Student: The target is a bacterial glyoxalase/fosfomycin resistance/dioxygenase domain-containing protein: MNTEPNIKQAVPFFMIADMISSLAFYIDQVGFELKMKWVPAGRIEWCWLQFGHASIMLQEHMKTGEYTEHKKGLGVCVCFMCNDAVALYHTFRSKGLAVNEPVVENGLWVIKLTDPDGYNLLFESETDVSEETKYSDWIAAGK

The starting binder is a nanobody: EVQLVESGGGLVQAGGSLRLSCVASGITLSDKYLAWYRQPPGNERDWVATIYGDETFYADSVKGRFTVSRDNAKNTLYLQMNSLEPEDTATYYCWDLDLDIWGQGTLVTVSS

Structure prediction before any mutation:
Amino acid sequence: MNTEPNIKQAVPFFMIADMISSLAFYIDQVGFELKMKWVPAGRIEWCWLQFGHASIMLQEHMKTGEYTEHKKGLGVCVCFMCNDAVALYHTFRSKGLAVNEPVVENGLWVIKLTDPDGYNLLFESETDVSEETKYSDWIAAGK
Amino acid sequence: EVQLVESGGGLVQAGGSLRLSCVASGITLSDKYLAWYRQPPGNERDWVATIYGDETFYADSVKGRFTVSRDNAKNTLYLQMNSLEPEDTATYYCWDLDLDIWGQGTLVTVSS
């Protein structure tokens, strides 16, 4: 008799300052899909977003208090493992996102985005290209 | 029976203006997260502008030239497009996030 693991997944849960800015970033620009929402006073105050097998949750926090006193996301990055991070780089640039050029780290093309609240997102895909190679240098070498 | 219907597209010279309309039936547009997208010929749909409540947000490529607005009395979403460029040529769609529904689109052609 086979049983599935009790823990099914981990879902990053971000406290965010402004839901419209975050939804524009995650849905309209990055490409996440809205799966669930909570609308207690006629506005989305919490949502569940999904992109492929990856999920995140957003909740709008009060604009005063602890979330205005501290930099968000210190010591944490969310890494999205992708089939083709270079393709995502081009898509994100076409959508006007401030994305760093891909660099090879630990056998992966790595690109970085920072969301409107300062939460750091990495998108990574496997590569045989040499460590520390920048995408611009790789292209210039005829690859 | 919920529908979004875009209109107002057409042929316009570079530097010109157009106003697109998106009329909703079967739902009330007030308090909705609504967006305009566009699909240039041979390309993917691309985000243009969003309105939610009284807040608006724009893609960098259209900021300062396009204005999204909503008239609740007419149940209509608008996109005012000024200083049009040939790169703005696309089929324009309105989108309701909650229901994930799209209109049929209205074609905008900007000639140089």

Where is the site?

Tutor: It spans the target's helical Ile20, Ser21, Leu23, Ala24, Ile27, Asp28, Gln29, Ser94 and Lys95, strand residues Leu34 and Lys37, and loop residues Asp18, Gly42, Arg43 and Ile44. Numbering is sequential along each chain, without an antibody scheme. All structures and binding effects here are computed, not measured. Each step modifies the reference, the best binder so far.

Student: The start has no reliable pose, hence no defined contacts. Would changing CDR2 glycine 53 to leucine and threonine 56 to serine help or hurt?

Tutor: Help greatly, by prediction; this becomes the reference. Leu53 rests against target Arg43, and Ser56 grazes target Ile20. Leucine may add surface and stiffen the loop, but neither replacement is isolated.

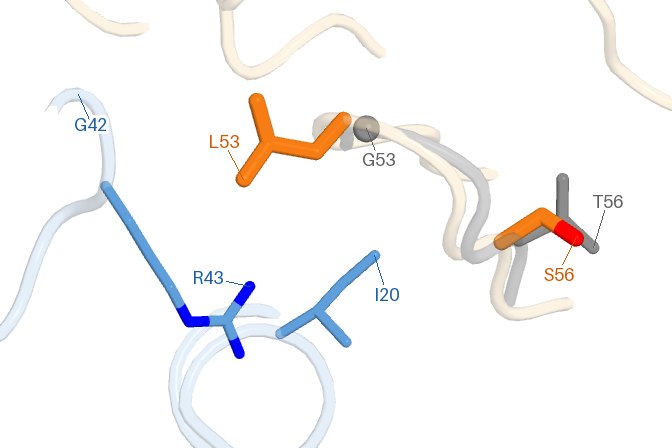
Glycine 53 to leucine and threonine 56 to serine near Ile20 and Arg43, with old side chains gray, new ones orange and target residues blue. Dashes in these pictures mark polar contacts in a single prediction; the text follows the consensus of the predictions, so the two can differ.

Student: CDR1 Tyr33 touches target Leu23 and hydrogen-bonds to Asp28 and Ala24's backbone. CDR2 Tyr52 contacts target Ile20, Arg43 and Ile44, hydrogen-bonding to Ile44's backbone. Do tyrosine 33 to phenylalanine and tyrosine 52 to leucine weaken binding?

Tutor: Yes, predicted binding is far weaker, with no reliable pose. Both hydroxyls disappear, suggesting their hydrogen bonds matter.

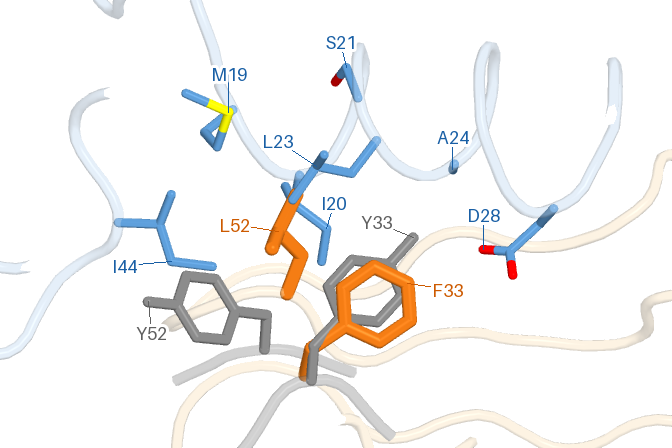
Tyrosine 33 to phenylalanine and tyrosine 52 to leucine, overlaid on the earlier pose near Asp28 and Ile44.

Student: Leu53 meets target Arg43. CDR2 Glu55 salt-bridges that arginine and touches target Ile20, but lies near negatively charged Asp18. Would leucine 53 to histidine with glutamate 55 to valine beat the reference?

Tutor: Probably not; it falls far short and has no settled pose. Losing the salt bridge may outweigh relieving the repulsion, though histidine could also be responsible.

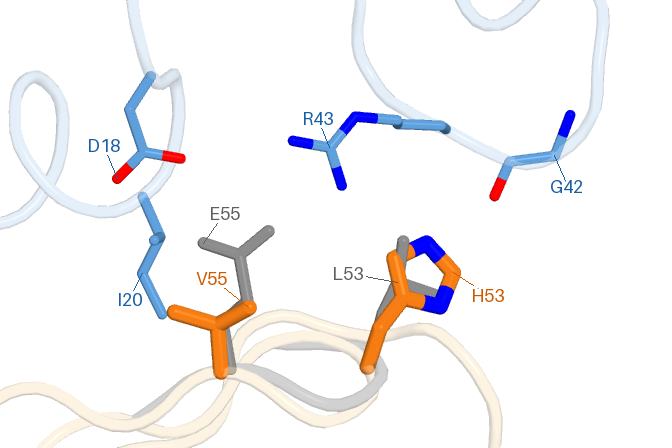
Leucine 53 to histidine and glutamate 55 to valine, overlaid on the earlier pose near Asp18 and Arg43.

Student: CDR3 Leu97 lies against target Ile27 and Leu34, and Glu55 still pairs with Arg43. Predict the outcome of glutamate 55 to isoleucine with leucine 97 to tyrosine.

Tutor: Complex formation is predicted to be strongly disfavoured, and the pose becomes uncertain. Isoleucine removes the charge, while tyrosine may crowd the hydrophobic patch.

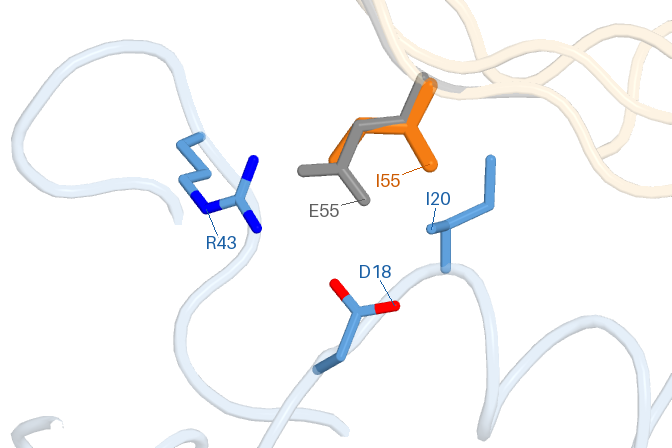
Glutamate 55 to isoleucine, overlaid on the earlier pose near Asp18, Ile20 and Arg43.

Student: CDR2 Phe57 touches target Ala24, and Leu53 touches Arg43. Do leucine 53 to proline and phenylalanine 57 to isoleucine tighten binding?

Tutor: No; expected binding is much weaker, without a dependable pose. Proline restricts the backbone and could distort CDR2, but isoleucine's share is unknown.

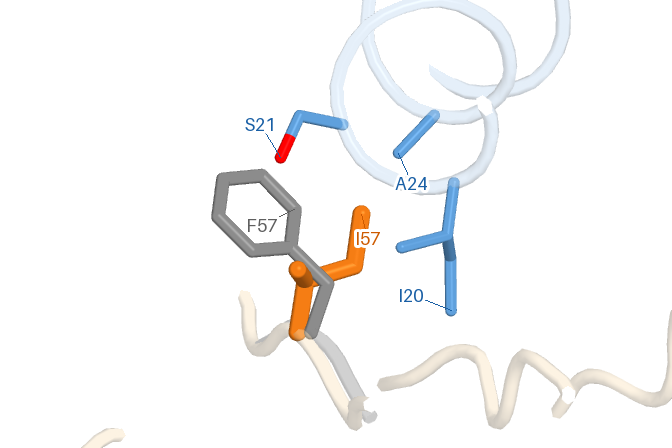
Phenylalanine 57 to isoleucine, overlaid on the earlier pose near Ile20 and Ala24.

Student: Phe57 again starts against target Ala24, while CDR3 Asp100 has no steady contact. Would phenylalanine 57 to valine with aspartate 100 to asparagine help or hurt?

Tutor: Help, the predictions say, and both enter the reference. Val57 leans on target Ile20 instead; Asn100 still makes no lasting contact. Compact valine may fit better, though removing aspartate's charge could contribute.

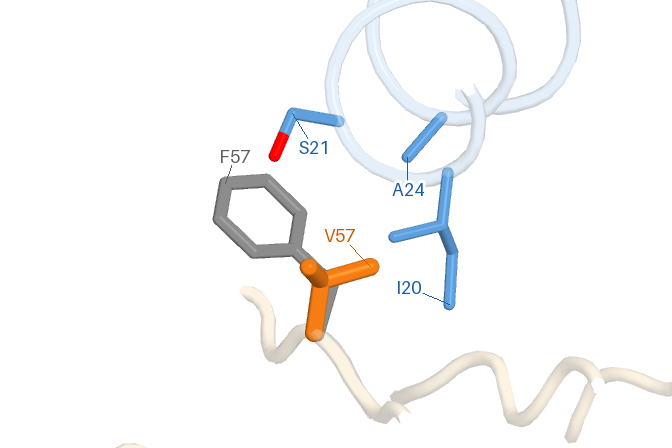
Phenylalanine 57 to valine near Ile20, Ser21 and Ala24.

Student: Tyr33 hydrogen-bonds to target Ala24 and Asp28, and Ser56 grazes Ile20. Do tyrosine 33 to tryptophan and serine 56 to isoleucine weaken binding?

Tutor: Yes, severely in the predictions. Trp33 contacts target Ile20 and Leu23 but makes neither hydrogen bond, and Ile56 still only grazes Ile20. Extra bulk apparently cannot replace the hydroxyl.

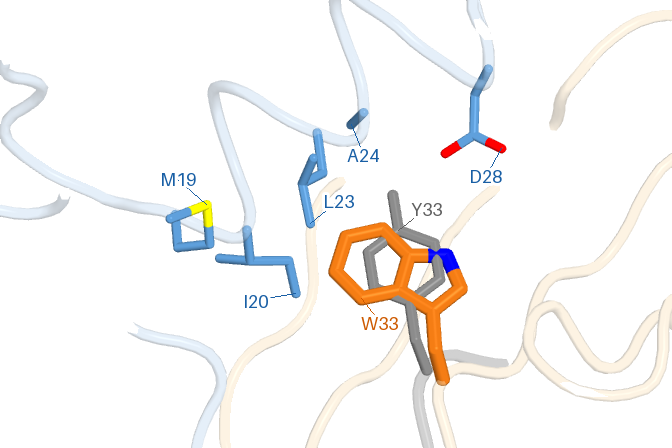
Tyrosine 33 to tryptophan near Ile20, Leu23, Ala24 and Asp28.

Student: Tyr52 now contacts target Ile20 and Ile44, keeping its hydrogen bond, and Leu53 meets Arg43. Would tyrosine 52 to aspartate with leucine 53 to alanine beat the reference?

Tutor: Probably not; it falls far short. Asp52 keeps only Ile20, and Ala53 scarcely reaches Arg43. Binder Tyr33 gains contact with Ile20, but CDR3 Trp95 loses target Ile27. The shorter side chains probably leave the target loop poorly covered.

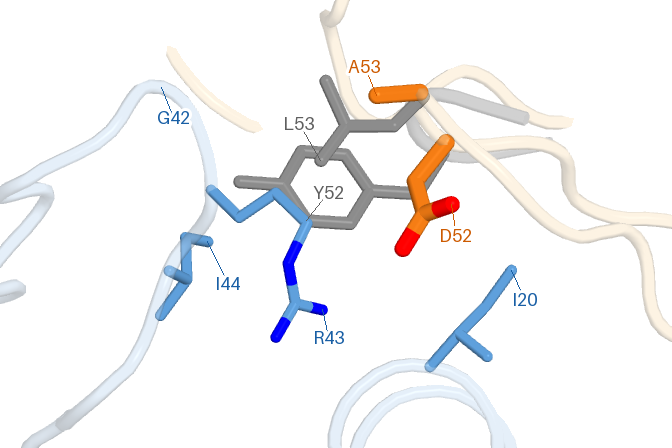
Tyrosine 52 to aspartate and leucine 53 to alanine near Ile20, Arg43 and Ile44.

Student: CDR3 Asp98 salt-bridges target Lys37, and Leu53 rests on Arg43. Predict the outcome of leucine 53 to tryptophan with aspartate 98 to tryptophan.

Tutor: Complex formation is predicted to be disfavoured. Trp53 contacts target Gly42 and Arg43, hydrogen-bonding to Gly42's backbone, while Trp98 covers Leu34, Lys37 and Ile44. These additions may not repay the lost salt bridge.

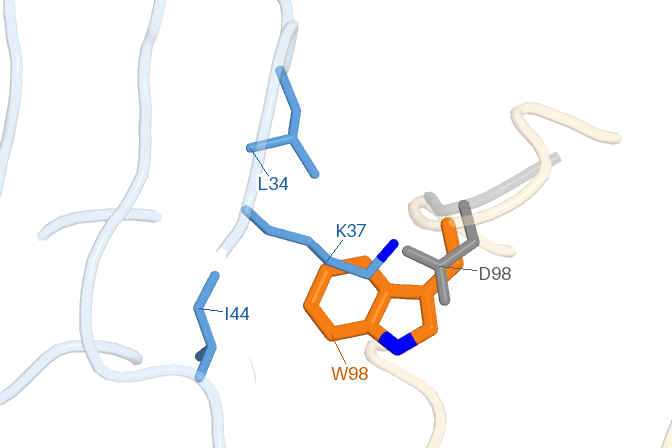
Aspartate 98 to tryptophan near Leu34, Lys37 and Ile44.

Student: Glu55 now sits by target Ile20 and Asp18 without its salt bridge, and Leu97 touches Ile27 and Leu34. Do glutamate 55 to valine and leucine 97 to arginine tighten binding?

Tutor: No; modelled binding is far weaker, with no trustworthy pose. Arginine's charge probably suits that hydrophobic patch poorly, though valine may also cost something.

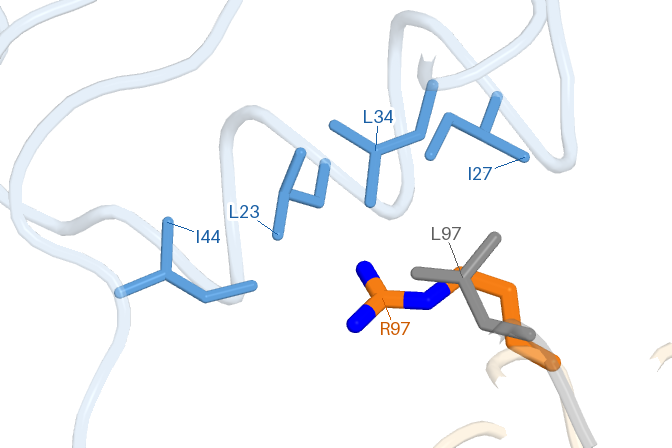
Leucine 97 to arginine near Ile27 and Leu34.

Student: CDR1 Ala35 brushes target Asp28, and CDR2 Ile51 brushes Ile20. Would alanine 35 to lysine with isoleucine 51 to aspartate help or hurt?

Tutor: Hurt greatly, by prediction, leaving no convincing pose. Such light contacts explain little. Position 51 usually faces a nanobody's core, where charge could disturb folding, and lysine may lack room.

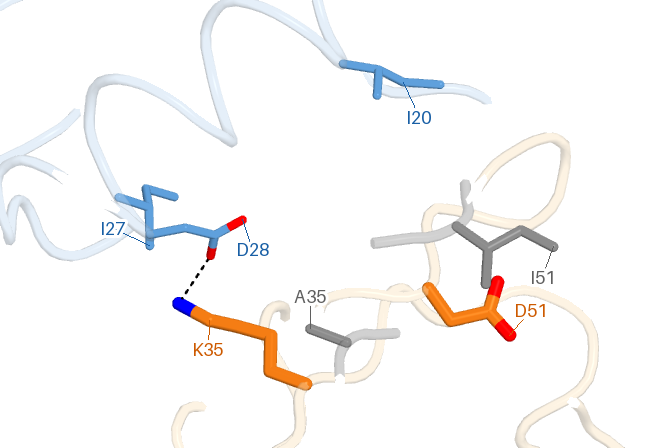
Alanine 35 to lysine and isoleucine 51 to aspartate near Ile20 and Asp28.

Student: Ser56 skims target Ile20, and Leu97 contacts Ile27 and Leu34. Do serine 56 to threonine and leucine 97 to aspartate weaken binding?

Tutor: Yes, predicted binding drops sharply. Thr56 still skims Ile20, while Asp97 keeps only Leu34. Binder Tyr33 gains a hydrogen bond to target Leu23's backbone and Val57 reaches Ala24, but framework Asp46 loses its salt bridge with target Lys95. Again, position 97 seems to need a nonpolar side chain.

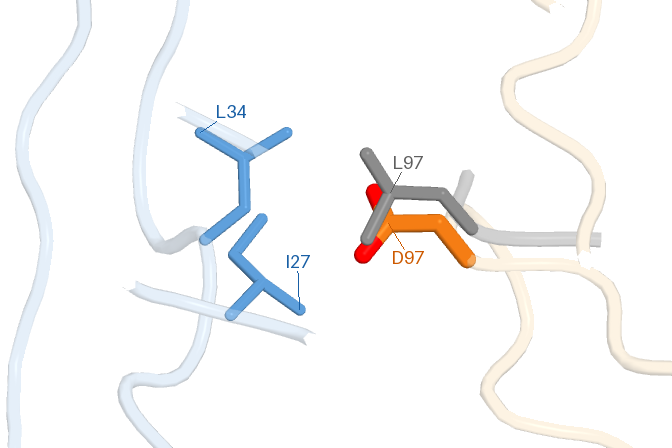
Leucine 97 to aspartate near Ile27 and Leu34.

Student: Tyr52 touches target Ile20 and hydrogen-bonds to Ile44, and Leu53 meets Arg43. Would tyrosine 52 to leucine with leucine 53 to valine beat the reference?

Tutor: Probably not; it falls short. Leu52 touches both isoleucines without the hydrogen bond, and Val53 merely brushes target Gly42. Retained packing may explain why this costs less than the aspartate and alanine pair.

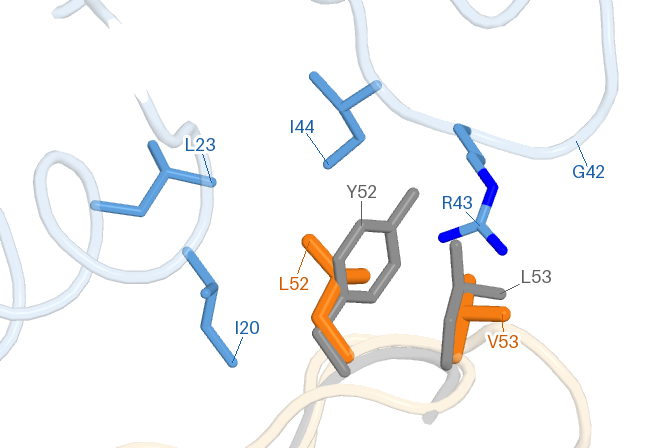
Tyrosine 52 to leucine and leucine 53 to valine near Ile20, Gly42, Arg43 and Ile44.

Student: Tyr33 engages target Leu23, Ala24 and Asp28, and Val57 touches Ile20. Predict the outcome of tyrosine 33 to glutamate with valine 57 to leucine.

Tutor: Complex formation is predicted to be heavily disfavoured, and no clear pose emerges. Glutamate probably repels Asp28; leucine's effect cannot be separated.

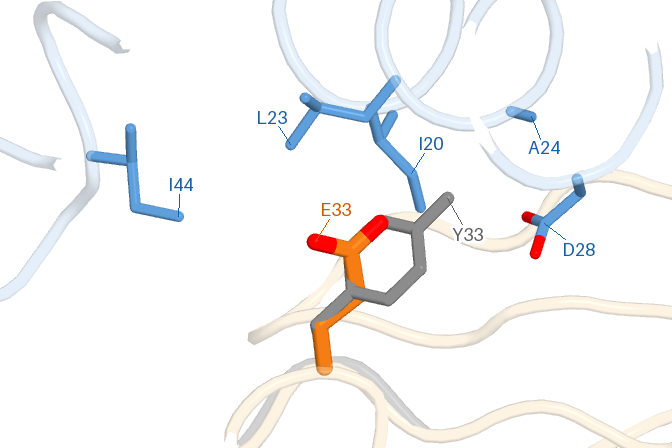
Tyrosine 33 to glutamate, overlaid on the earlier pose near Leu23, Ala24 and Asp28.

Student: Tyr52 and Val57 both contact target Ile20, with Tyr52 also holding Ile44. Do tyrosine 52 to alanine and valine 57 to serine tighten binding?

Tutor: No; computed binding is far weaker, with no reliable pose. Stripping hydrophobic cover from Ile20 and removing the hydrogen bond to Ile44 are plausible causes.

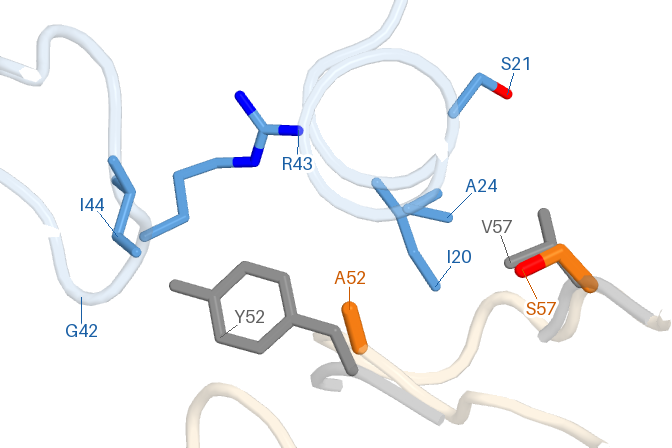
Tyrosine 52 to alanine and valine 57 to serine, overlaid on the earlier pose near Ile20 and Ile44.

Student: Which design is best overall?

Tutor: The one carrying Leu53, Ser56, Val57 and Asn100, with a confident interface and far better predicted binding than the start: EVQLVESGGGLVQAGGSLRLSCVASGITLSDKYLAWYRQPPGNERDWVATIYLDESVYADSVKGRFTVSRDNAKNTLYLQMNSLEPEDTATYYCWDLDLNIWGQGTLVTVSS

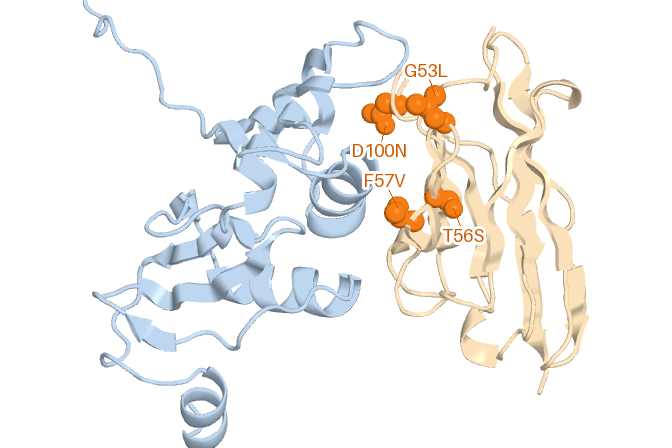
The final complex, with target pale blue, binder pale orange and changed side chains as orange spheres.

Student: What does this target want from a binder?

Tutor: The predictions favor hydrogen-bond donors around target Asp28, supplied by binder Tyr33, Tyr37, Trp47 and Thr50, and tyrosine at 52 to reach target Ile44's backbone. They favor fitted hydrophobic side chains: binder Val57 on target Ile20, Leu53 on Arg43, and Trp95 and Leu97 on the Ile27 and Leu34 patch. Binder Asp46 and Asp98 complement target Lys95 and Lys37.

They disfavor losing the tyrosine hydroxyls, placing charge at binder positions 33, 35, 51, 52 or 97, and trading Asp98 for bulk. Variants lacking Glu55 also fare poorly, although its contacts don't fully explain why. Because replacements come in pairs, each single-position preference remains an inference.